The target is a MarR family transcriptional regulator from Nocardia.

Target sequence: MAFTESEAKVLGALSNLDPTEALAVRQLCRATRLPETSIHRALLRLSRTGLAMGTLQGPARWRCTNRGRLAITRPVYREYAGTRP

Starting minibinder: DEELIEETKEVISEALQLLLEFAMLGIPDDELFDMAERLFDLAEEMVRLMRIAKTGSPEEKRDAIERLRETKPEFERELEEFREAFERYLAAN

Here is the predicted structure of the unmutated complex.
């Protein structure tokens, strides 16, 4: 399935995290430079398809699932994929 | 019309909090998802209109405010419908 640009940016940001990290919406806004509404919409869509999930505790924080990590590695999404320098 | 813009920001913020709660639960219901998508369509339109109201020509600002006065009540109706449907879903599940 093809991602929107907003979904790819959000999933890419989440895929760059260490396994113990998760981001709140405000952190995603800063990382992606997307409007808050675009972040919320992307998260809804990524959650529905199982590519991202919210945490079970505390304020809503988000992380990439294993399925999401695989999805972002497709060549068409190379510019968004998590690669550490 | 600063008051209209502030009220619009407040109702969008309220909606985004409810929609985030919905997203966190991973609910597979297509009807609720479609309602959420309509709310995002309207929210994005209102954000666009508010941006024009701040940075547009005088004529563009006037048109944006007029459109916002029409769109905000539509958004509020859709938000209430979504809230009620979401609550019904939670009560049944």
């Amino acid at each position: 399935m093809a991602f929107t640009e907003s979904e790819a940016k959000v999933l890419g940001a989440l895929s760059n995290l260490d396994p113990t990290e998760a981001l709140a919406v405000r952190q995603l806004c800063r990382a992606t430079r997307l409007p808050e509404t675009s972040i919320h919409r992307a998260l809804l869509r990524l959650s529905r398809t199982g590519l991202a999930m919210g945490t079970l505790q505390g304020p809503a924080r988000w992380r990439c699932t294993n399925r999401g990590r695989l999805a972002i590695t497709r060549p068409v999404y190379r510019e968004y994929a998590g690669t550490r320098p | 019309d600063e008051e209209l813009i502030e009220e619009t920001k407040e109702v969008i913020s309220e909606a985004l909090q409810l929609l985030l709660e919905f997203a966190m639960l991973g609910i597979p219901d297509d009807e609720l998802f479609d309602m959420a998508e309509r709310l995002f369509d309207l929210a994005e339109e209102m954000v666009r209109l508010m941006r024009i109201a701040k940075t547009g020509s005088p004529e563009e600002k006037r048109d944006a405010i007029e459109r916002l006065r029409e769109t905000k009540p539509e958004f509020e109706r859709e938000l209430e419908e979504f809230r009620e449907a979401f609550e019904r879903y939670l009560a049944a599940n």

All structures and binding effects described here were predicted by computer, not measured.

## Round 1: E37T and A43L

In the binder's second helix, Glu37 formed salt bridges with the target's Arg41 and Arg45, while Ala43 grazed target Thr37. Mutating them to threonine and leucine was predicted to weaken binding greatly. The threonine hardly reached Arg41, the leucine added no contact, and binder Leu16 slipped off target Glu36 and Thr37. Removing a negative charge beside the arginines was a likely cost.

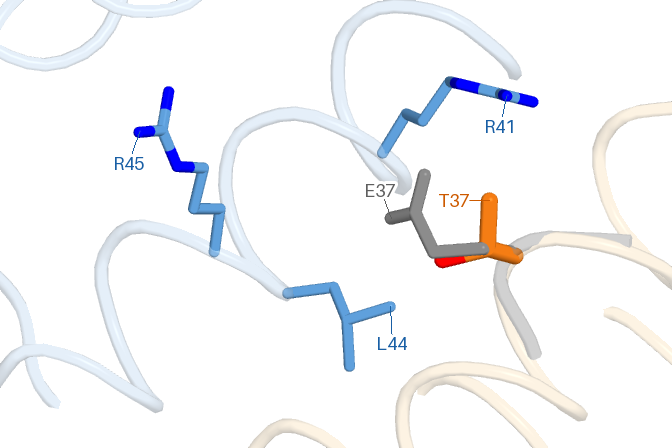
E37T near target Arg41, Leu44 and Arg45, with the old side chain gray, the new one orange and target residues blue. Only one of the repeated predictions is pictured each time, with dashes for its possible hydrogen bonds; only those that persist from model to model count as bonds in the text.

## Round 2: L16F and E37A

Leu16, in the binder's first helix, lay against the target's Glu36, Thr37 and His40. It became phenylalanine, while the salt-bridging Glu37 became alanine. The variant underperformed badly in silico and could not be placed reliably on the target. Alanine cannot pair with arginine, and the ring may also have been too bulky.

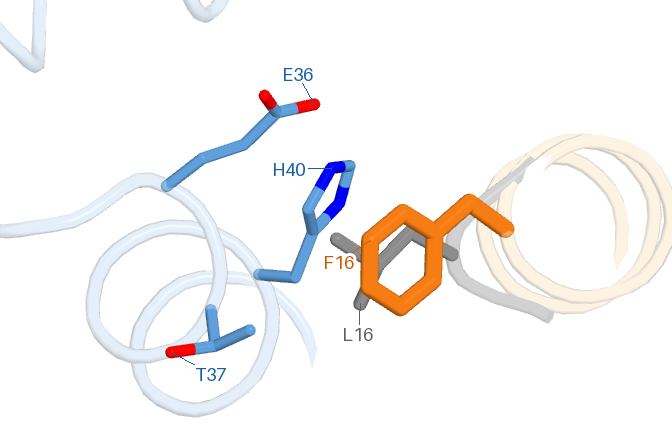
L16F beside target Glu36, Thr37 and His40.

## Round 3: L16Y and A23V

Tyrosine replaced Leu16, and valine replaced binder Ala23, which nestled against the target's Leu44 and Trp62 and made a backbone hydrogen bond to its Ser47. The predicted effect was strongly negative. No dependable bound structure emerged, so crowding by either larger side chain was only a possible explanation.

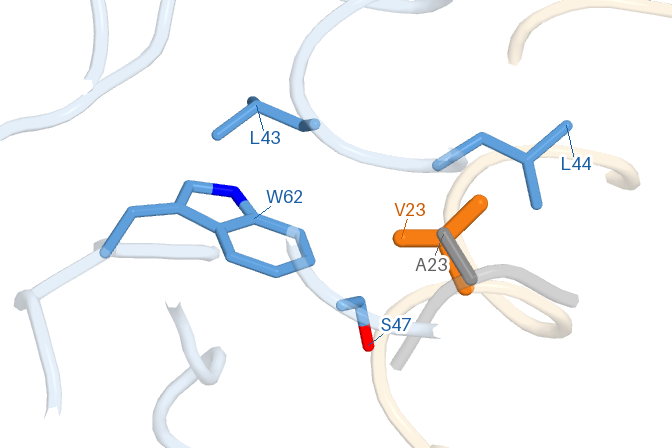
A23V among target Leu43, Leu44, Ser47 and Trp62.

## Round 4: D29K and F40Y

Binder Asp29, in the loop between the first two helices, brushed the target's Arg48, while Phe40 in the second helix rested on target His40, Arg41 and Leu44. Together, the mutations were expected to hurt considerably. Lys29 found no lasting partner, and Tyr40 kept the same neighbors as phenylalanine. The contacts explained little, though a partly buried hydroxyl or a positive charge near Arg48 could have been unfavorable.

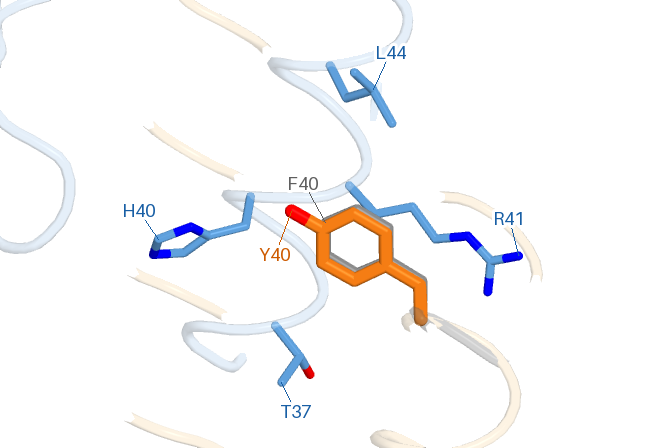
F40Y beside target Thr37, His40, Arg41 and Leu44.

## Round 5: L16Q and L20M

Glutamine was tried at Leu16, along with methionine at Leu20, a first-helix residue touching the target's Val25, His40, Ala60 and Trp62. This design fell far behind the starting one in silico. Gln16 hydrogen-bonded to target Thr37 but left Glu36, and Met20 lost Val25 and Trp62. The new bond apparently did not make up for the reduced packing.

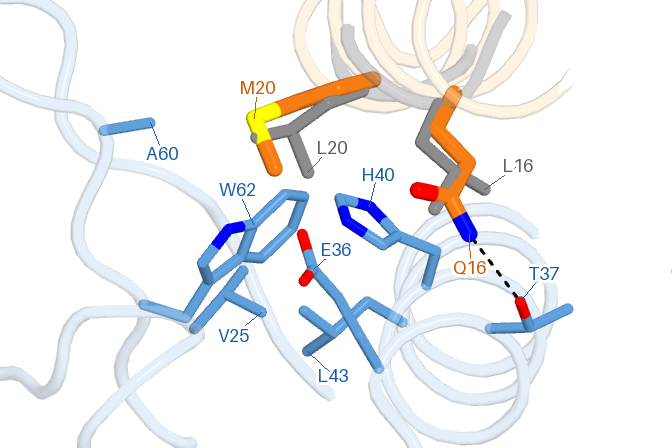
L16Q and L20M near target Val25, Thr37, His40, Ala60 and Trp62.

## Round 6: I12F and F33A

Binder Ile12, in the first helix, scarcely met target Thr37, whereas Phe33, in the second, covered the target's Leu44, Arg45 and Arg48. The pair of mutations was predicted to weaken binding. Phe12 settled against Thr37, but Ala33 retained only Arg48. The loss of a broad nonpolar surface over Leu44 probably outweighed the gain.

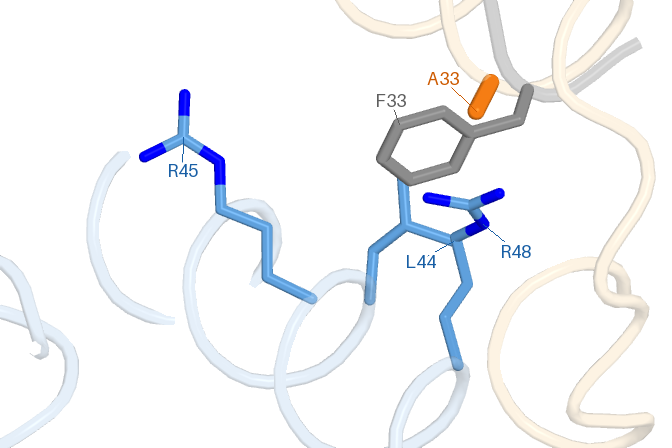
F33A facing target Leu44, Arg45 and Arg48.

## Round 7: M24I and F33Y

Met24, near the end of the binder's first helix, contacted Gly54, Ala60 and Trp62 on the target's strands. It became isoleucine, while Phe33 became tyrosine. The variant outperformed the starting design in silico and became the current lead. Ile24 kept Gly54 and Trp62 and exchanged Ala60 for Thr55 and Leu56, while Tyr33 held Leu44 and Arg48 but released Arg45. A less flexible, branched side chain may have suited the strands, though either mutation could have supplied the gain.

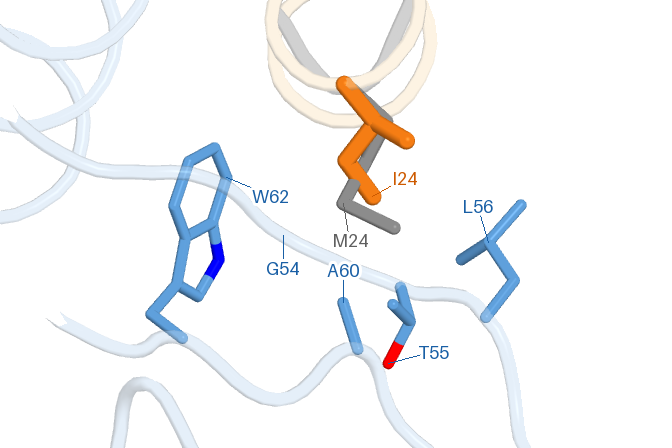
M24I against target Gly54, Thr55, Leu56, Ala60 and Trp62.

## Round 8: Y33Q and E44K

In the current lead, Tyr33 lay over the target's Leu44 and Arg48, and second-helix Glu44 formed a salt bridge with target Arg41. With glutamine and lysine in their places, the predicted effect was sharply negative. The binding geometry became uncertain, plausibly because the aromatic ring disappeared just as attraction to Arg41 turned into repulsion.

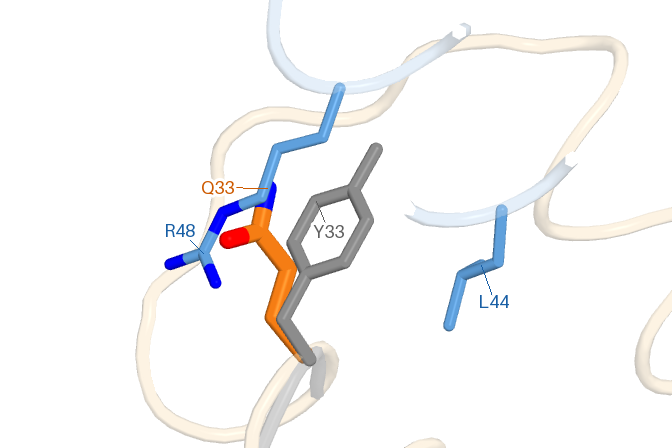
Y33Q near target Leu44 and Arg48, with the variant overlaid on the earlier design's pose.

## Round 9: I24K and Y33V

Lysine replaced Ile24 against the target's strands, and valine replaced Tyr33 over its Leu44 and Arg48. The design underperformed the current lead in silico. Lys24 hydrogen-bonded to the backbone of target Leu56 and Gly58 and packed against Leu56, Ala60 and Trp62, but Val33 reached only Arg48. As with alanine earlier, shortening residue 33 gave up Leu44, a likely contributor to the decline.

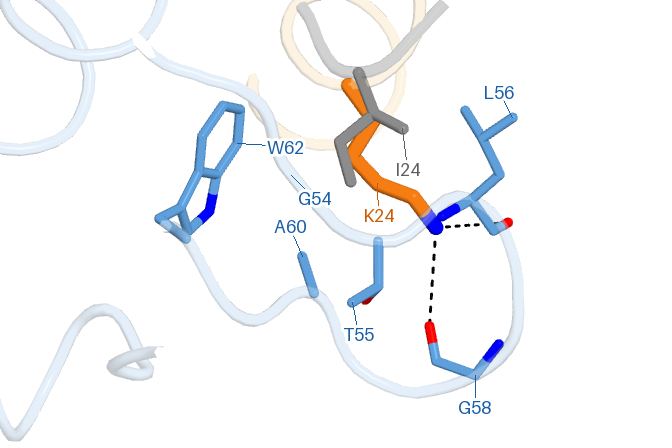
I24K near target Leu56, Gly58, Ala60 and Trp62.

## Round 10: L20F and F22I

Leu20, which touched the target's Val25, His40, Ala60 and Trp62, became phenylalanine. Nearby Phe22, which leaned on target Leu44, became isoleucine. Binding was predicted to weaken markedly. Both new residues kept their predecessors' partners, so the contacts left the result unexplained.

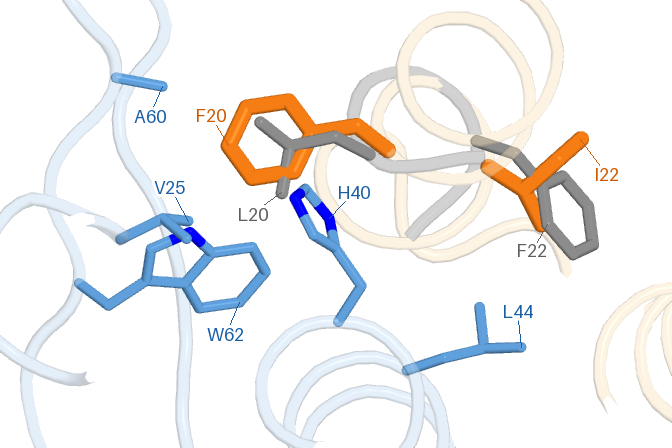
L20F and F22I with target Val25, His40, Leu44, Ala60 and Trp62.

## Round 11: Y33G and E44K

Glycine removed the Tyr33 side chain from the target's Leu44 and Arg48, and lysine again replaced Glu44 opposite target Arg41. The combination was expected to hurt severely, and it yielded no trustworthy complex. Charge reversal was a suspect shared with round 8, but glycine also sacrifices packing and tends to destabilize helices.

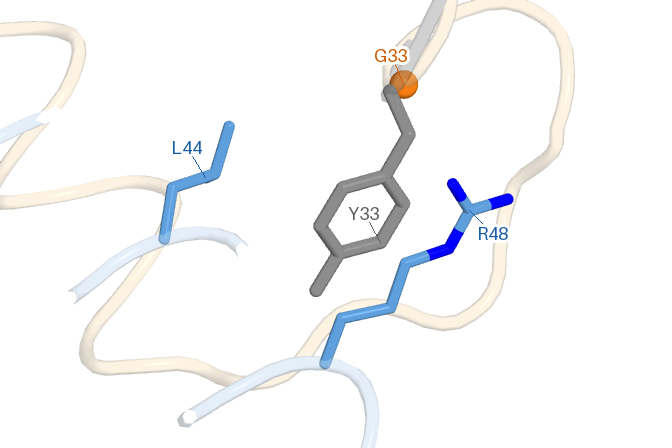
Y33G near target Leu44 and Arg48, with the variant superimposed on the earlier design's pose.

## Round 12: L20F and A23S

Phenylalanine returned at Leu20, this time with serine at Ala23, the small residue beside the target's Leu44, Ser47 and Trp62. The predicted effect was negative. Phe20 lost target Val25 and His40, while Ser23 kept Leu44 and the backbone bond to Ser47 but lost Trp62. Both mutations may have loosened the fit, although neither was tested alone.

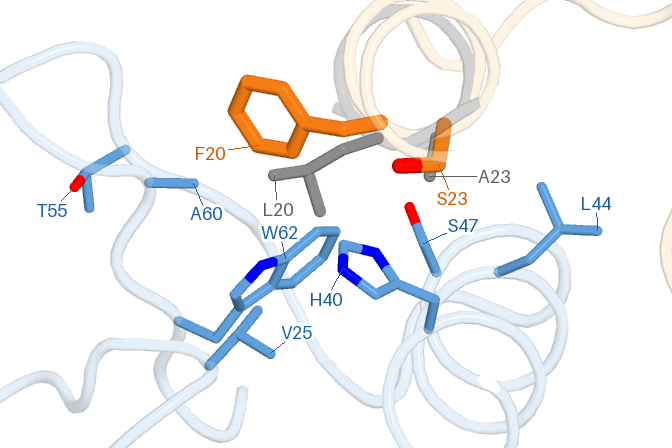
L20F and A23S near target Val25, His40, Leu44, Ser47 and Trp62.

## Round 13: E37D and F40Y

Binder Glu37, paired with the target's Arg41 and Arg45, was shortened to aspartate. Phe40, against target His40, Arg41 and Leu44, again became tyrosine. The variant underperformed by a wide margin in silico. Both residues preserved their interactions, leaving no visible cause. F40Y had now appeared in two large setbacks, which cast suspicion on its hydroxyl without isolating it.

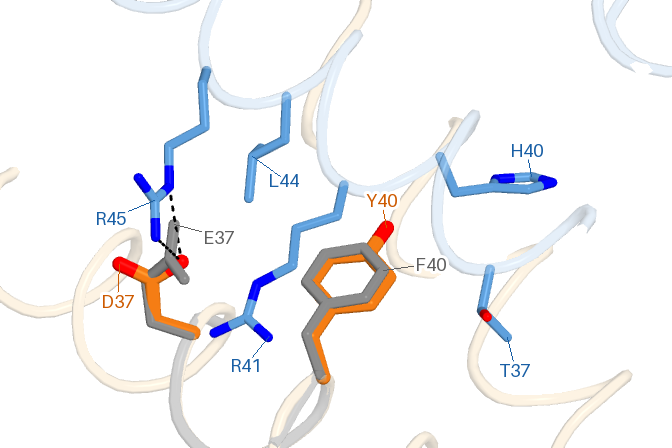
E37D and F40Y beside target His40, Arg41, Leu44 and Arg45.

## Round 14: L20E and G26Q

Glutamate replaced Leu20 amid the target's Val25, His40, Ala60 and Trp62, and glutamine replaced Gly26, a binder loop residue with no stable partner. These mutations were predicted to strengthen binding and joined M24I and F33Y in the current lead. Glu20 gave up Val25 but kept the other neighbors and hydrogen-bonded to Trp62, whose ring NH can donate to a carboxylate. Gln26 packed against target Ser47 and bonded to its backbone. Either addition, or both, may have helped.

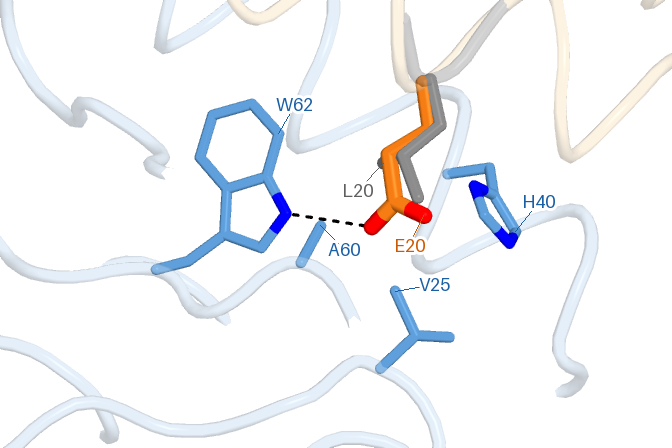
L20E among target Val25, His40, Ala60 and Trp62.

## Round 15: Q26H and F40G

Histidine took over from Gln26 at the target's Ser47, and glycine removed the Phe40 ring from target His40, Arg41 and Leu44. Relative to the current lead, the change was expected to hurt. His26 kept the backbone bond, bonded further to Ser47 and reached target Met53, while Gly40 barely met Arg41. Binder Asp34 and Ala36 picked up target Arg48 and Leu44, respectively, but Glu37 lost its backbone hydrogen bond with Arg41. The gains apparently could not replace the ring.

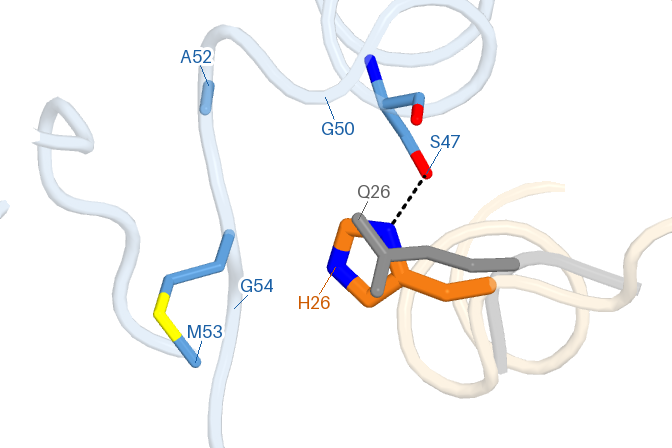
Q26H near target Ser47, Gly50, Ala52 and Met53.

## Round 16: A23W and F40H

Ala23, tucked against the target's Leu44 and Trp62, became tryptophan, and Phe40, which also touched Leu44, became histidine. The predicted effect was heavily negative, with no reliable placement of the binder. Tryptophan probably overfilled the space occupied by alanine, and histidine's polarity may have been a poor match for Leu44.

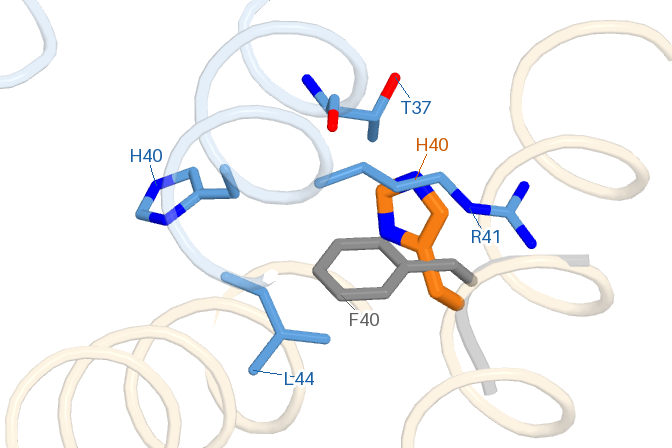
F40H near target Thr37, His40, Arg41 and Leu44, with the variant laid over the earlier design's pose.

## Round 17: I24E and E44Q

Ile24, against the target's Gly54, Leu56 and Trp62, became glutamate, while Glu44, paired with target Arg41, became glutamine. Predicted binding was essentially unchanged, and the current lead was retained. Glu24 hydrogen-bonded to the Leu56 backbone and touched Leu56, Ala60 and Trp62. Gln44 replaced the salt bridge with a hydrogen bond. Both positions seemed to tolerate these substitutions, although opposing effects could have canceled.

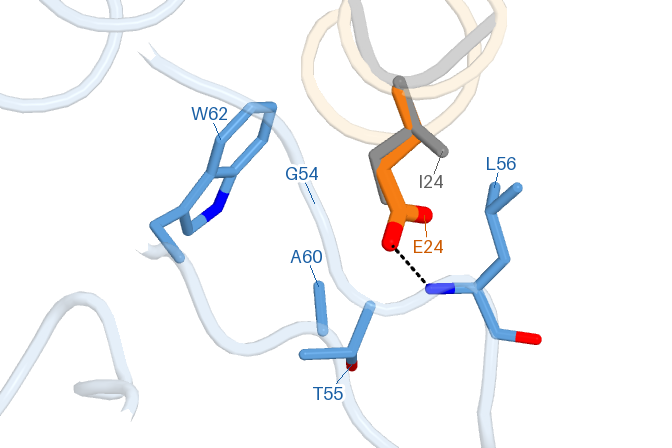
I24E beside target Gly54, Leu56, Ala60 and Trp62.

## What the predictions favored

The best design came from round 14 and carried L20E, M24I, G26Q and F33Y. It far outperformed the starting design in silico, and its interface was predicted with confidence.

Final sequence: DEELIEETKEVISEALQLLEEFAILQIPDDELYDMAERLFDLAEEMVRLMRIAKTGSPEEKRDAIERLRETKPEFERELEEFREAFERYLAAN

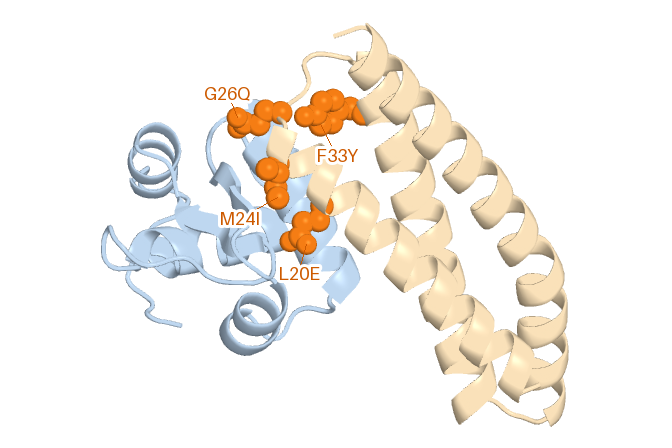
The final complex, with the target pale blue, the binder pale orange and side chains that differ from the start as orange spheres.

Because mutations came in pairs, individual preferences remained inferences. The predictions favored nonpolar packing around the target's Leu44, supplied by binder Phe22, a small Ala23, an aromatic residue 33 and Phe40. Leu16 covered target Glu36, Thr37 and His40. Around that core, binder Asp30 paired with target Arg48, Glu37 with Arg41 and Arg45, and Asp41 and Glu44 with Arg41, though binder position 44 appeared to accept neutral glutamine.

Toward the target's strands, the favored side chains combined packing with well-placed hydrogen bonds: Glu20 at Trp62, isoleucine or possibly glutamate at position 24 beside Leu56, and Gln26 at neighboring Ser47. The predictions discouraged designs with aromatic residues at binder positions 16 or 20, a larger residue 23, a shortened residue 33, replacements for Glu37 or Phe40, or a lysine facing the target's Arg41.